Single-residue swaps in a minibinder against a DUF3846 domain-containing protein

The starting design was a 76-residue minibinder that sat against a DUF3846 domain-containing protein from Micrococcaceae, using its N-terminal loop and its first and third helices. All structures and binding effects here are model predictions, and experiments might show something different.

Target sequence: MGRTAVISAILIPADEETPISLIDIDGLRDMQRAVGGLIEVMDIDRPDATLVINEEGKLISLPMNRRATLACWTHLSRWRGMDALLGDVIIVGRPNDDGDTTSVPDELVNLFFHTETYRIEVTTISDPDTWSGNQRRFTDVWEAYNAGQVLAHKWALVDDVRVVPA

Starting design: SNPLLLITNEEFFQHVDVIEAQLPELAKIIEEAKTDEEWQERIRAVLEKQGVDVSGYSPEKMQGVVELVKQAVAHQ

Predicted structure:
Amino acid sequence: MGRTAVISAILIPADEETPISLIDIDGLRDMQRAVGGLIEVMDIDRPDATLVINEEGKLISLPMNRRATLACWTHLSRWRGMDALLGDVIIVGRPNDDGDTTSVPDELVNLFFHTETYRIEVTTISDPDTWSGNQRRFTDVWEAYNAGQVLAHKWALVDDVRVVPA
Amino acid sequence: SNPLLLITNEEFFQHVDVIEAQLPELAKIIEEAKTDEEWQERIRAVLEKQGVDVSGYSPEKMQGVVELVKQAVAHQ
Repeated sequence: MGRTAVISAILIPADEETPISLIDIDGLRDMQRAVGGLIEVMDIDRPDATLVINEEGKLISLPMNRRATLACWTHLSRWRGMDALLGDVIIVGRPNDDGDTTSVPDELVNLFFHTETYRIEVTTISDPDTWSGNQRRFTDVWEAYNAGQVLAHKWALVDDVRVVPA
Repeated sequence: SNPLLLITNEEFFQHVDVIEAQLPELAKIIEEAKTDEEWQERIRAVLEKQGVDVSGYSPEKMQGVVELVKQAVAHQ
């Protein structure tokens, strides 16, 4: 019965009618099954996490994943406006010191599954180390992510964006 | 030099929230005014009427506010 640990991941299906969920991942085969093929990884920040996607998504014409793309562009600001993510996506933790994939950070579990109200904060190019927000509130995290991306696109002064529990 | 850099993080949402609320009037100013000084003067008046204190802003800082207004109008 010796085995690597089963980890927790967040599944974000490309089909927006399918809710996001927590799933258990036991090794590489489960990751491949979750994304429908061989995997490609992309590290994100705030918190440190890893997105797992299908490496052939463009070749086999997988559908655009709007929810995962908004999260990616928000949590990895240098990727903002770059290629959209295709197909089903899972979020896991960064590898530990032994190179093993870890469970998705609790911060993301809390944000997606245990938060009822969200707000947006930005940094500006004039003050990139200070986060500020206004009184706007959201009950849907994906609307909050989208509104943050709209702010970053519309206003040249916006440097970075985050979505946080209100 | 980029005049937007004179707008502080704390001032950002105060300005953009008011600009969004007053966008029709501000868009008209952008269309009608002929000089930076005229843009700054008319935009200052709109903001002060709405309670935003810009009385201490230099012309360079007011030009940063003009750039915010232009961004809002362009995305209308």

The binder's loop lay along target I125, S126 and L157. Its first helix ran from the polar target residues around T130 and S132, across a hydrophobic patch containing V122, to K154 and W155. Its third helix met target H153 through A156, so W155 lay between the two helices. Each trial made one swap in the parent, the best design up to that point.

Trial 1 made the swap I19N in the binder's first helix, where isoleucine grazed target W155. With I19N, predicted affinity fell, and the parent was kept. N19 rested against W155, but binder E20 lost both its contact with that ring and its salt bridge to target K154. A polar amide may have been a poor neighbor for the indole.

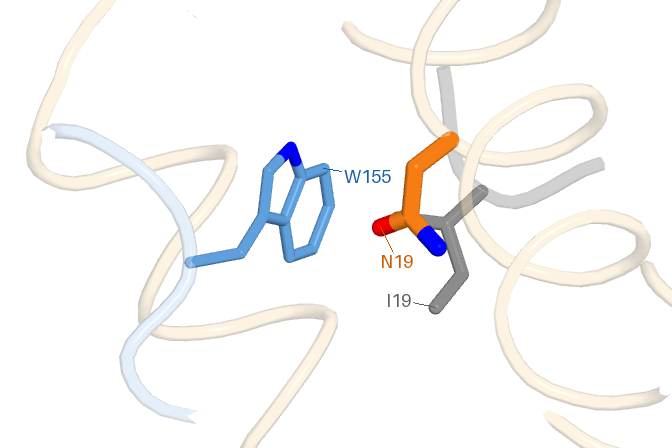
Binder swap I19N beside target W155, with the old side chain in gray, the new one in orange and target residues in blue. Dashes in these pictures mark polar contacts in a single prediction; the text goes by what most predictions agree on, which may be fewer bonds.

Trial 2 introduced A72F in the third helix, where the alanine methyl lay against target W155. The binder bearing A72F was predicted to underperform the parent by a wide margin and was dropped. F72 still met W155, and binder E20 gained a hydrogen bond to it, but binder Q71 lost contact with the ring and the salt bridge to target K154 broke. The phenyl group probably needed more room than was available.

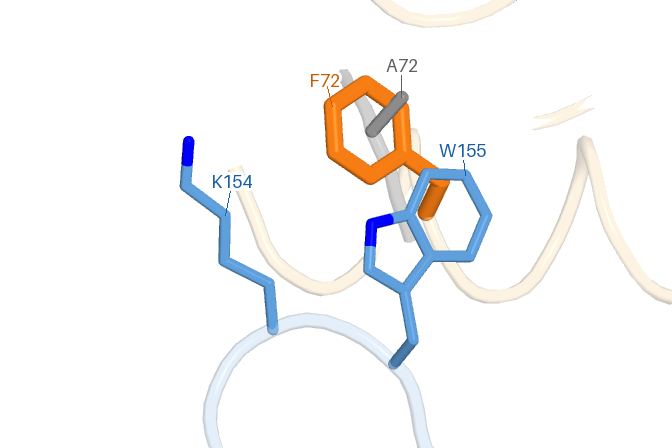
Binder swap A72F with target K154 and W155.

Trial 3 tested E20D in the first helix, where glutamate formed the salt bridge with target K154 and leaned on W155. The predicted effect on binding was favorable, and this variant became the parent. D20 kept the salt bridge but no longer touched W155. The shorter side chain may have paired with the lysine at less cost in flexibility, while keeping its charge away from the ring.

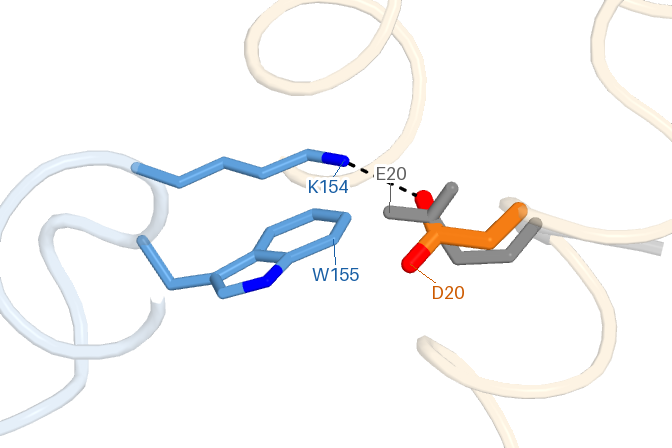
Binder swap E20D with target K154 and W155.

Trial 4 made the swap F12S in the first helix, where phenylalanine nestled among target V122, T124, W155, L157 and V158. With F12S, predicted affinity fell sharply, and the swap was discarded. The binder could not be placed on the target with confidence. A small polar serine presumably left this largely hydrophobic pocket unfilled.

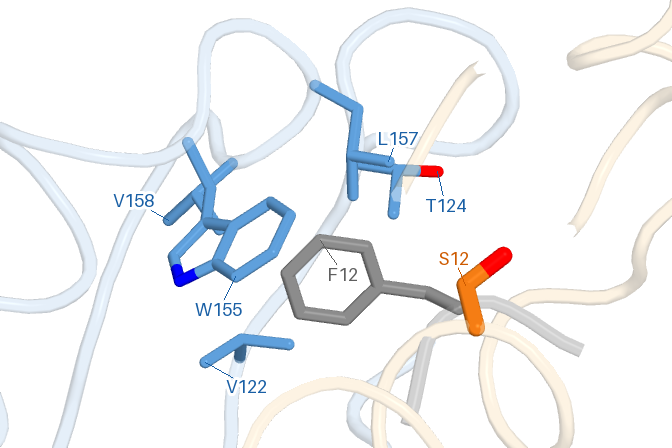
Binder swap F12S with target V122, T124, W155, L157 and V158.

Trial 5 introduced L5N in the N-terminal loop, where leucine lay against target I125 and S126. The binder bearing L5N fell far short of the parent in predicted binding and was set aside. N5 only brushed those residues, suggesting that the loop relied on nonpolar contact with I125 that an amide could not supply.

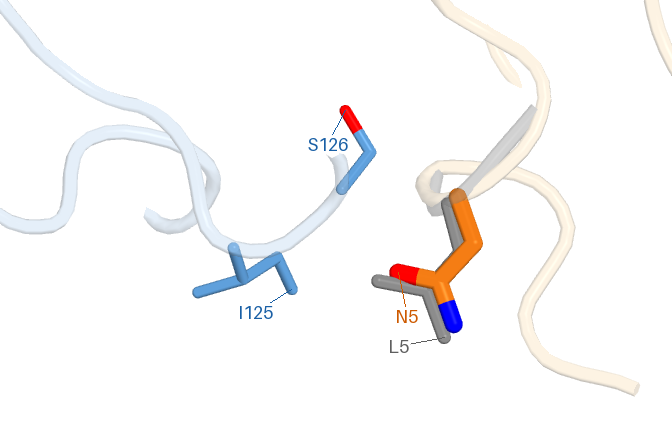
Binder swap L5N with target I125 and S126.

Trial 6 tested L4Y in the same loop, where leucine made only glancing contact with target A156 and L157. The predicted effect was neutral, so the parent stayed. Y4 settled more fully onto both residues, but binder L5 lost contact with target S126 and the hydrogen bonds of binder N9 were rearranged. Gains and losses may have cancelled.

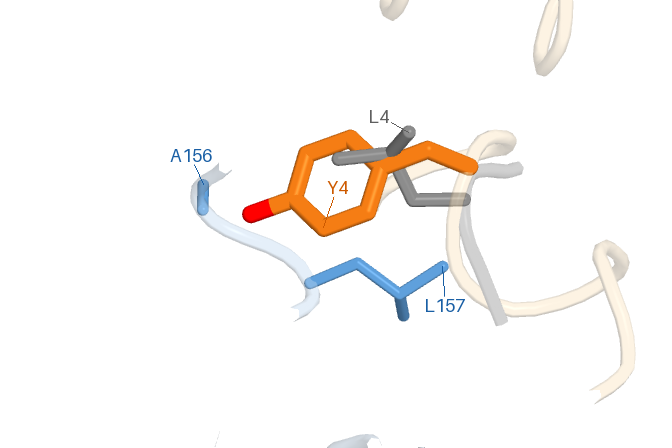
Binder swap L4Y with target A156 and L157.

Trial 7 made the swap N9D at the start of the first helix. In the parent, asparagine hydrogen-bonded to target T124 and to the backbone of D127 and T130. With N9D, predicted affinity dropped steeply, and the swap was rejected. No reliable bound arrangement emerged. Aspartate lacks the side-chain hydrogen-bond donor of asparagine, and its negative charge was probably unwelcome near backbone carbonyls and target D127.

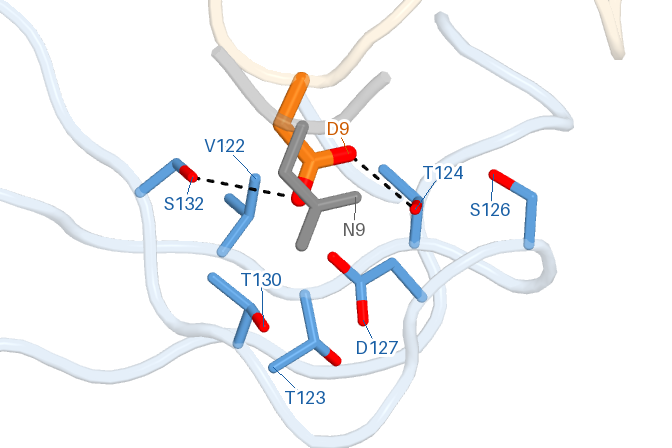
Binder swap N9D with target V122, T123, T124, S126, D127, T130 and S132.

Trial 8 introduced A72Y, again replacing the alanine that faced target W155. The binder bearing A72Y was predicted to perform much worse than the parent, which was retained. Y72 reached target K154 as well as W155, but binder D20 lost its salt bridge and Q71 lost contact with W155. As with phenylalanine, the large ring seemed to displace its neighbors.

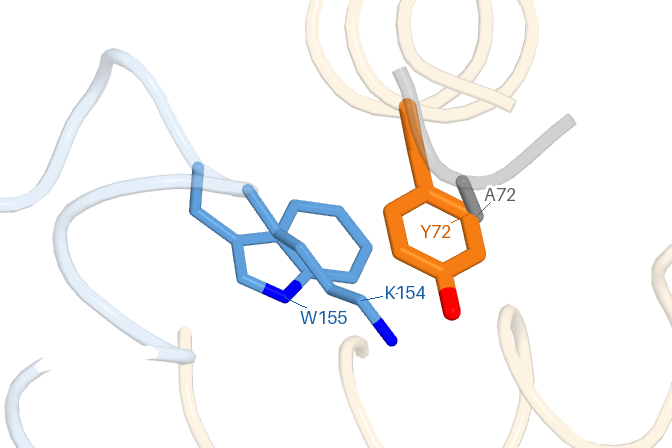
Binder swap A72Y with target K154 and W155.

Trial 9 tested F13H in the first helix, where phenylalanine spanned target V122, S132, G133, N134 and L151. The predicted effect was neutral, and the swap was not adopted. H13 stayed against S132 and G133 and hydrogen-bonded to the side chain and backbone of S132, but gave up V122, N134 and L151. On this mixed surface, polar bonds apparently made up for lost packing.

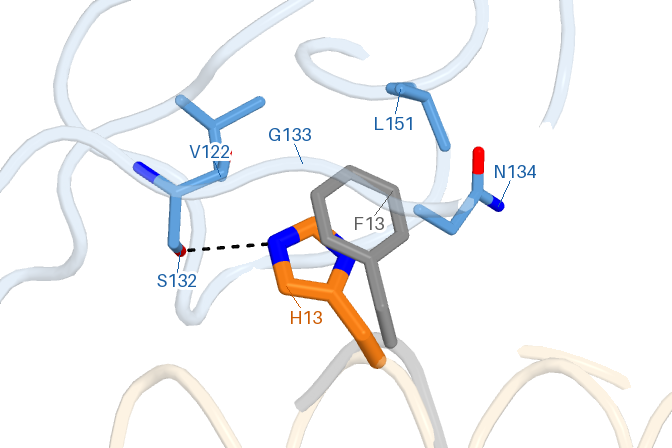
Binder swap F13H with target V122, S132, G133, N134 and L151.

Trial 10 made the swap H75W near the end of the third helix, where the parent's histidine rested on target K154. With H75W, predicted affinity rose, and the variant became the parent. W75 covered target V150, H153 and K154. The broad indole probably buried more of this target helix, including the nonpolar stem of the lysine.

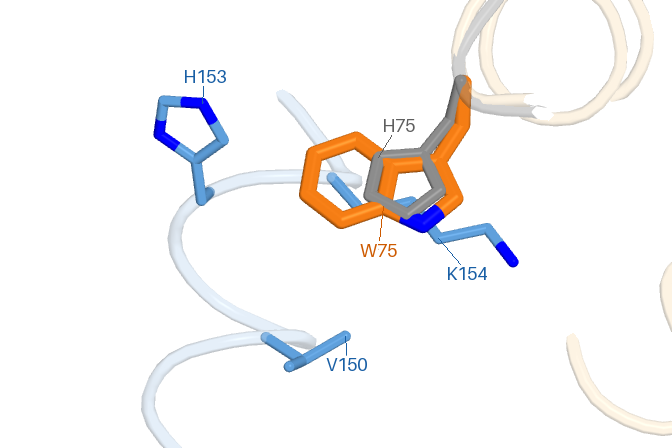
Binder swap H75W with target V150, H153 and K154.

Trial 11 introduced F12Y at the phenylalanine seated among target V122, T124, W155, L157 and V158. The binder bearing F12Y trailed far behind the parent in predicted binding and was dropped. Y12 touched the same residues, and binder N9 lost a backbone hydrogen bond to target S132. The contacts hardly explained so large a loss, though burying a hydroxyl in a snug hydrophobic pocket could have been costly.

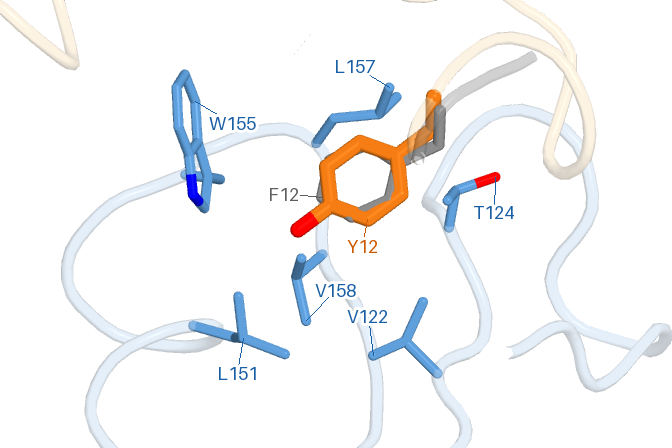
Binder swap F12Y with target V122, T124, L151, W155, L157 and V158.

Trial 12 tested L4V at the loop leucine that skimmed target A156 and L157. The predicted effect was unfavorable, and the parent was kept. V4 retained only a faint contact with L157, while binder Q71 lost its packing against target A156 and W75 slipped off target V150. Given that tyrosine was tolerated, valine may have been too short to support this edge.

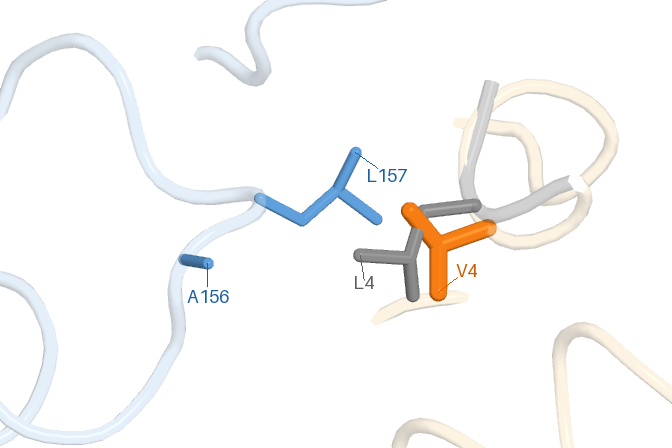
Binder swap L4V with target A156 and L157.

Trial 13 made the swap A72P at the helical alanine next to target W155. With A72P, predicted affinity fell steeply, and the swap was discarded. P72 touched target K154 and W155, but binder W75 lost target V150 and N9 lost its backbone bond to target S132. Proline cannot donate a helical hydrogen bond and probably distorted the third helix. Both bulk and backbone strain thus appeared harmful here.

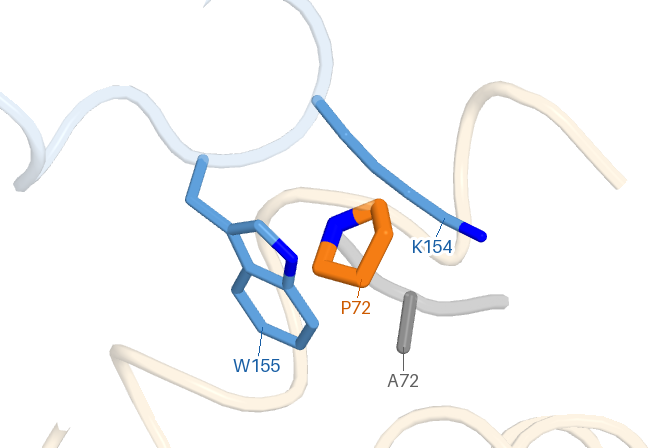
Binder swap A72P with target K154 and W155.

Trial 14 introduced N9S, replacing an asparagine that now hydrogen-bonded to target T124, D127, T130 and S132. The binder bearing N9S was predicted to outperform the parent and replaced it. S9 made backbone hydrogen bonds with T124 and S132, bonded to the T130 backbone and lay against D127 and T130. Although binder F12 lost target L157 and W75 lost target V150, the small serine may have seated the helix end more comfortably, keeping a donor without the charge of aspartate.

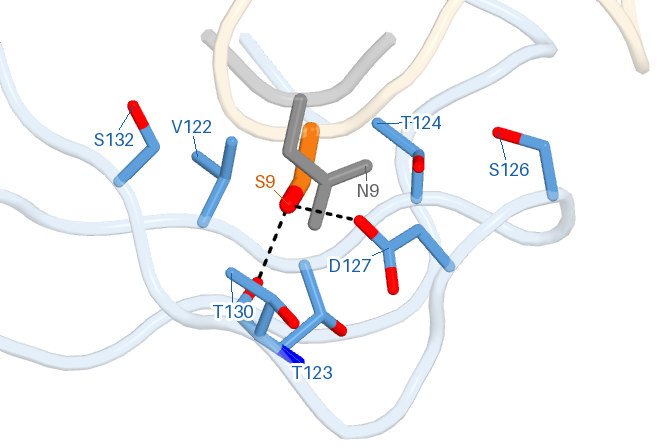
Binder swap N9S with target V122, T123, T124, S126, D127, T130 and S132.

Trial 15 tested T8H in the binder's loop, where threonine lightly touched target T124, S126 and D127. The predicted effect was neutral, and the parent stood. H8 lay against D127 and hydrogen-bonded to it, and binder F12 and L68 gained contact with target L157. The added contacts did not explain the unchanged outcome, though a bond exposed to water often adds little.

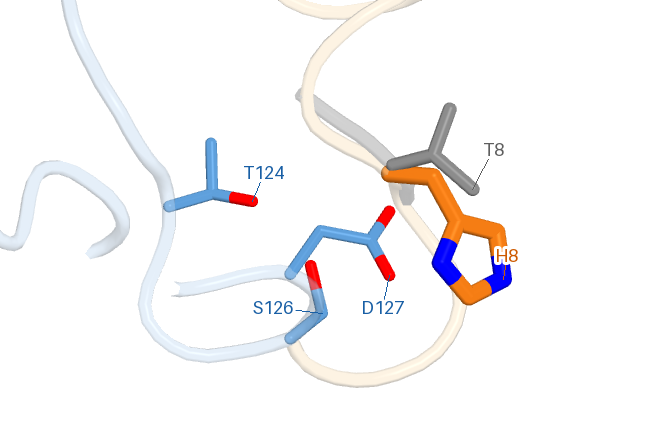
Binder swap T8H with target T124, S126 and D127.

The best design overall came from trial 14 and carried E20D, H75W and N9S. It was predicted to bind far better than the starting design, with a confidently modelled interface.

Final design: SNPLLLITSEEFFQHVDVIDAQLPELAKIIEEAKTDEEWQERIRAVLEKQGVDVSGYSPEKMQGVVELVKQAVAWQ

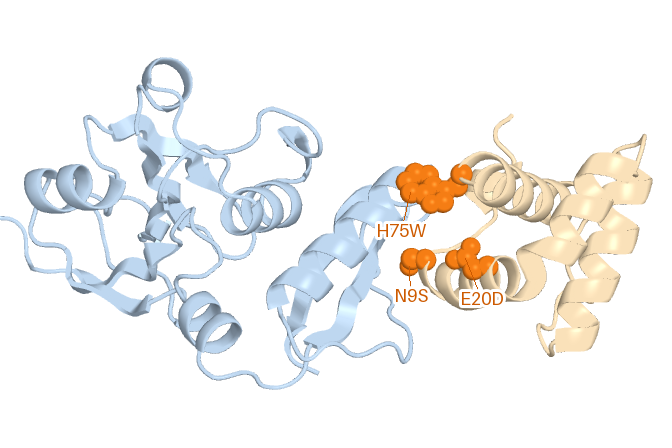
The whole final complex, with the target in pale blue, the binder in pale orange and side chains that differ from the start as orange spheres.

Against this target, the predictions favored a hydrophobic core of binder F12 in the pocket beside target V122 and W155, with binder L5 on target I125 and a small, helix-compatible A72 against W155. Around that core they favored a small neutral hydrogen-bonding residue at binder position 9, a short acid at 20 for target K154, and a broad aromatic at 75 over target H153 and K154. Binder position 13 accepted phenylalanine or histidine, position 8 threonine or histidine, and position 4 leucine or tyrosine. The predictions disfavored serine or tyrosine at 12, asparagine at 5 or 19, aspartate at 9, valine at 4, and aromatic rings or proline at 72.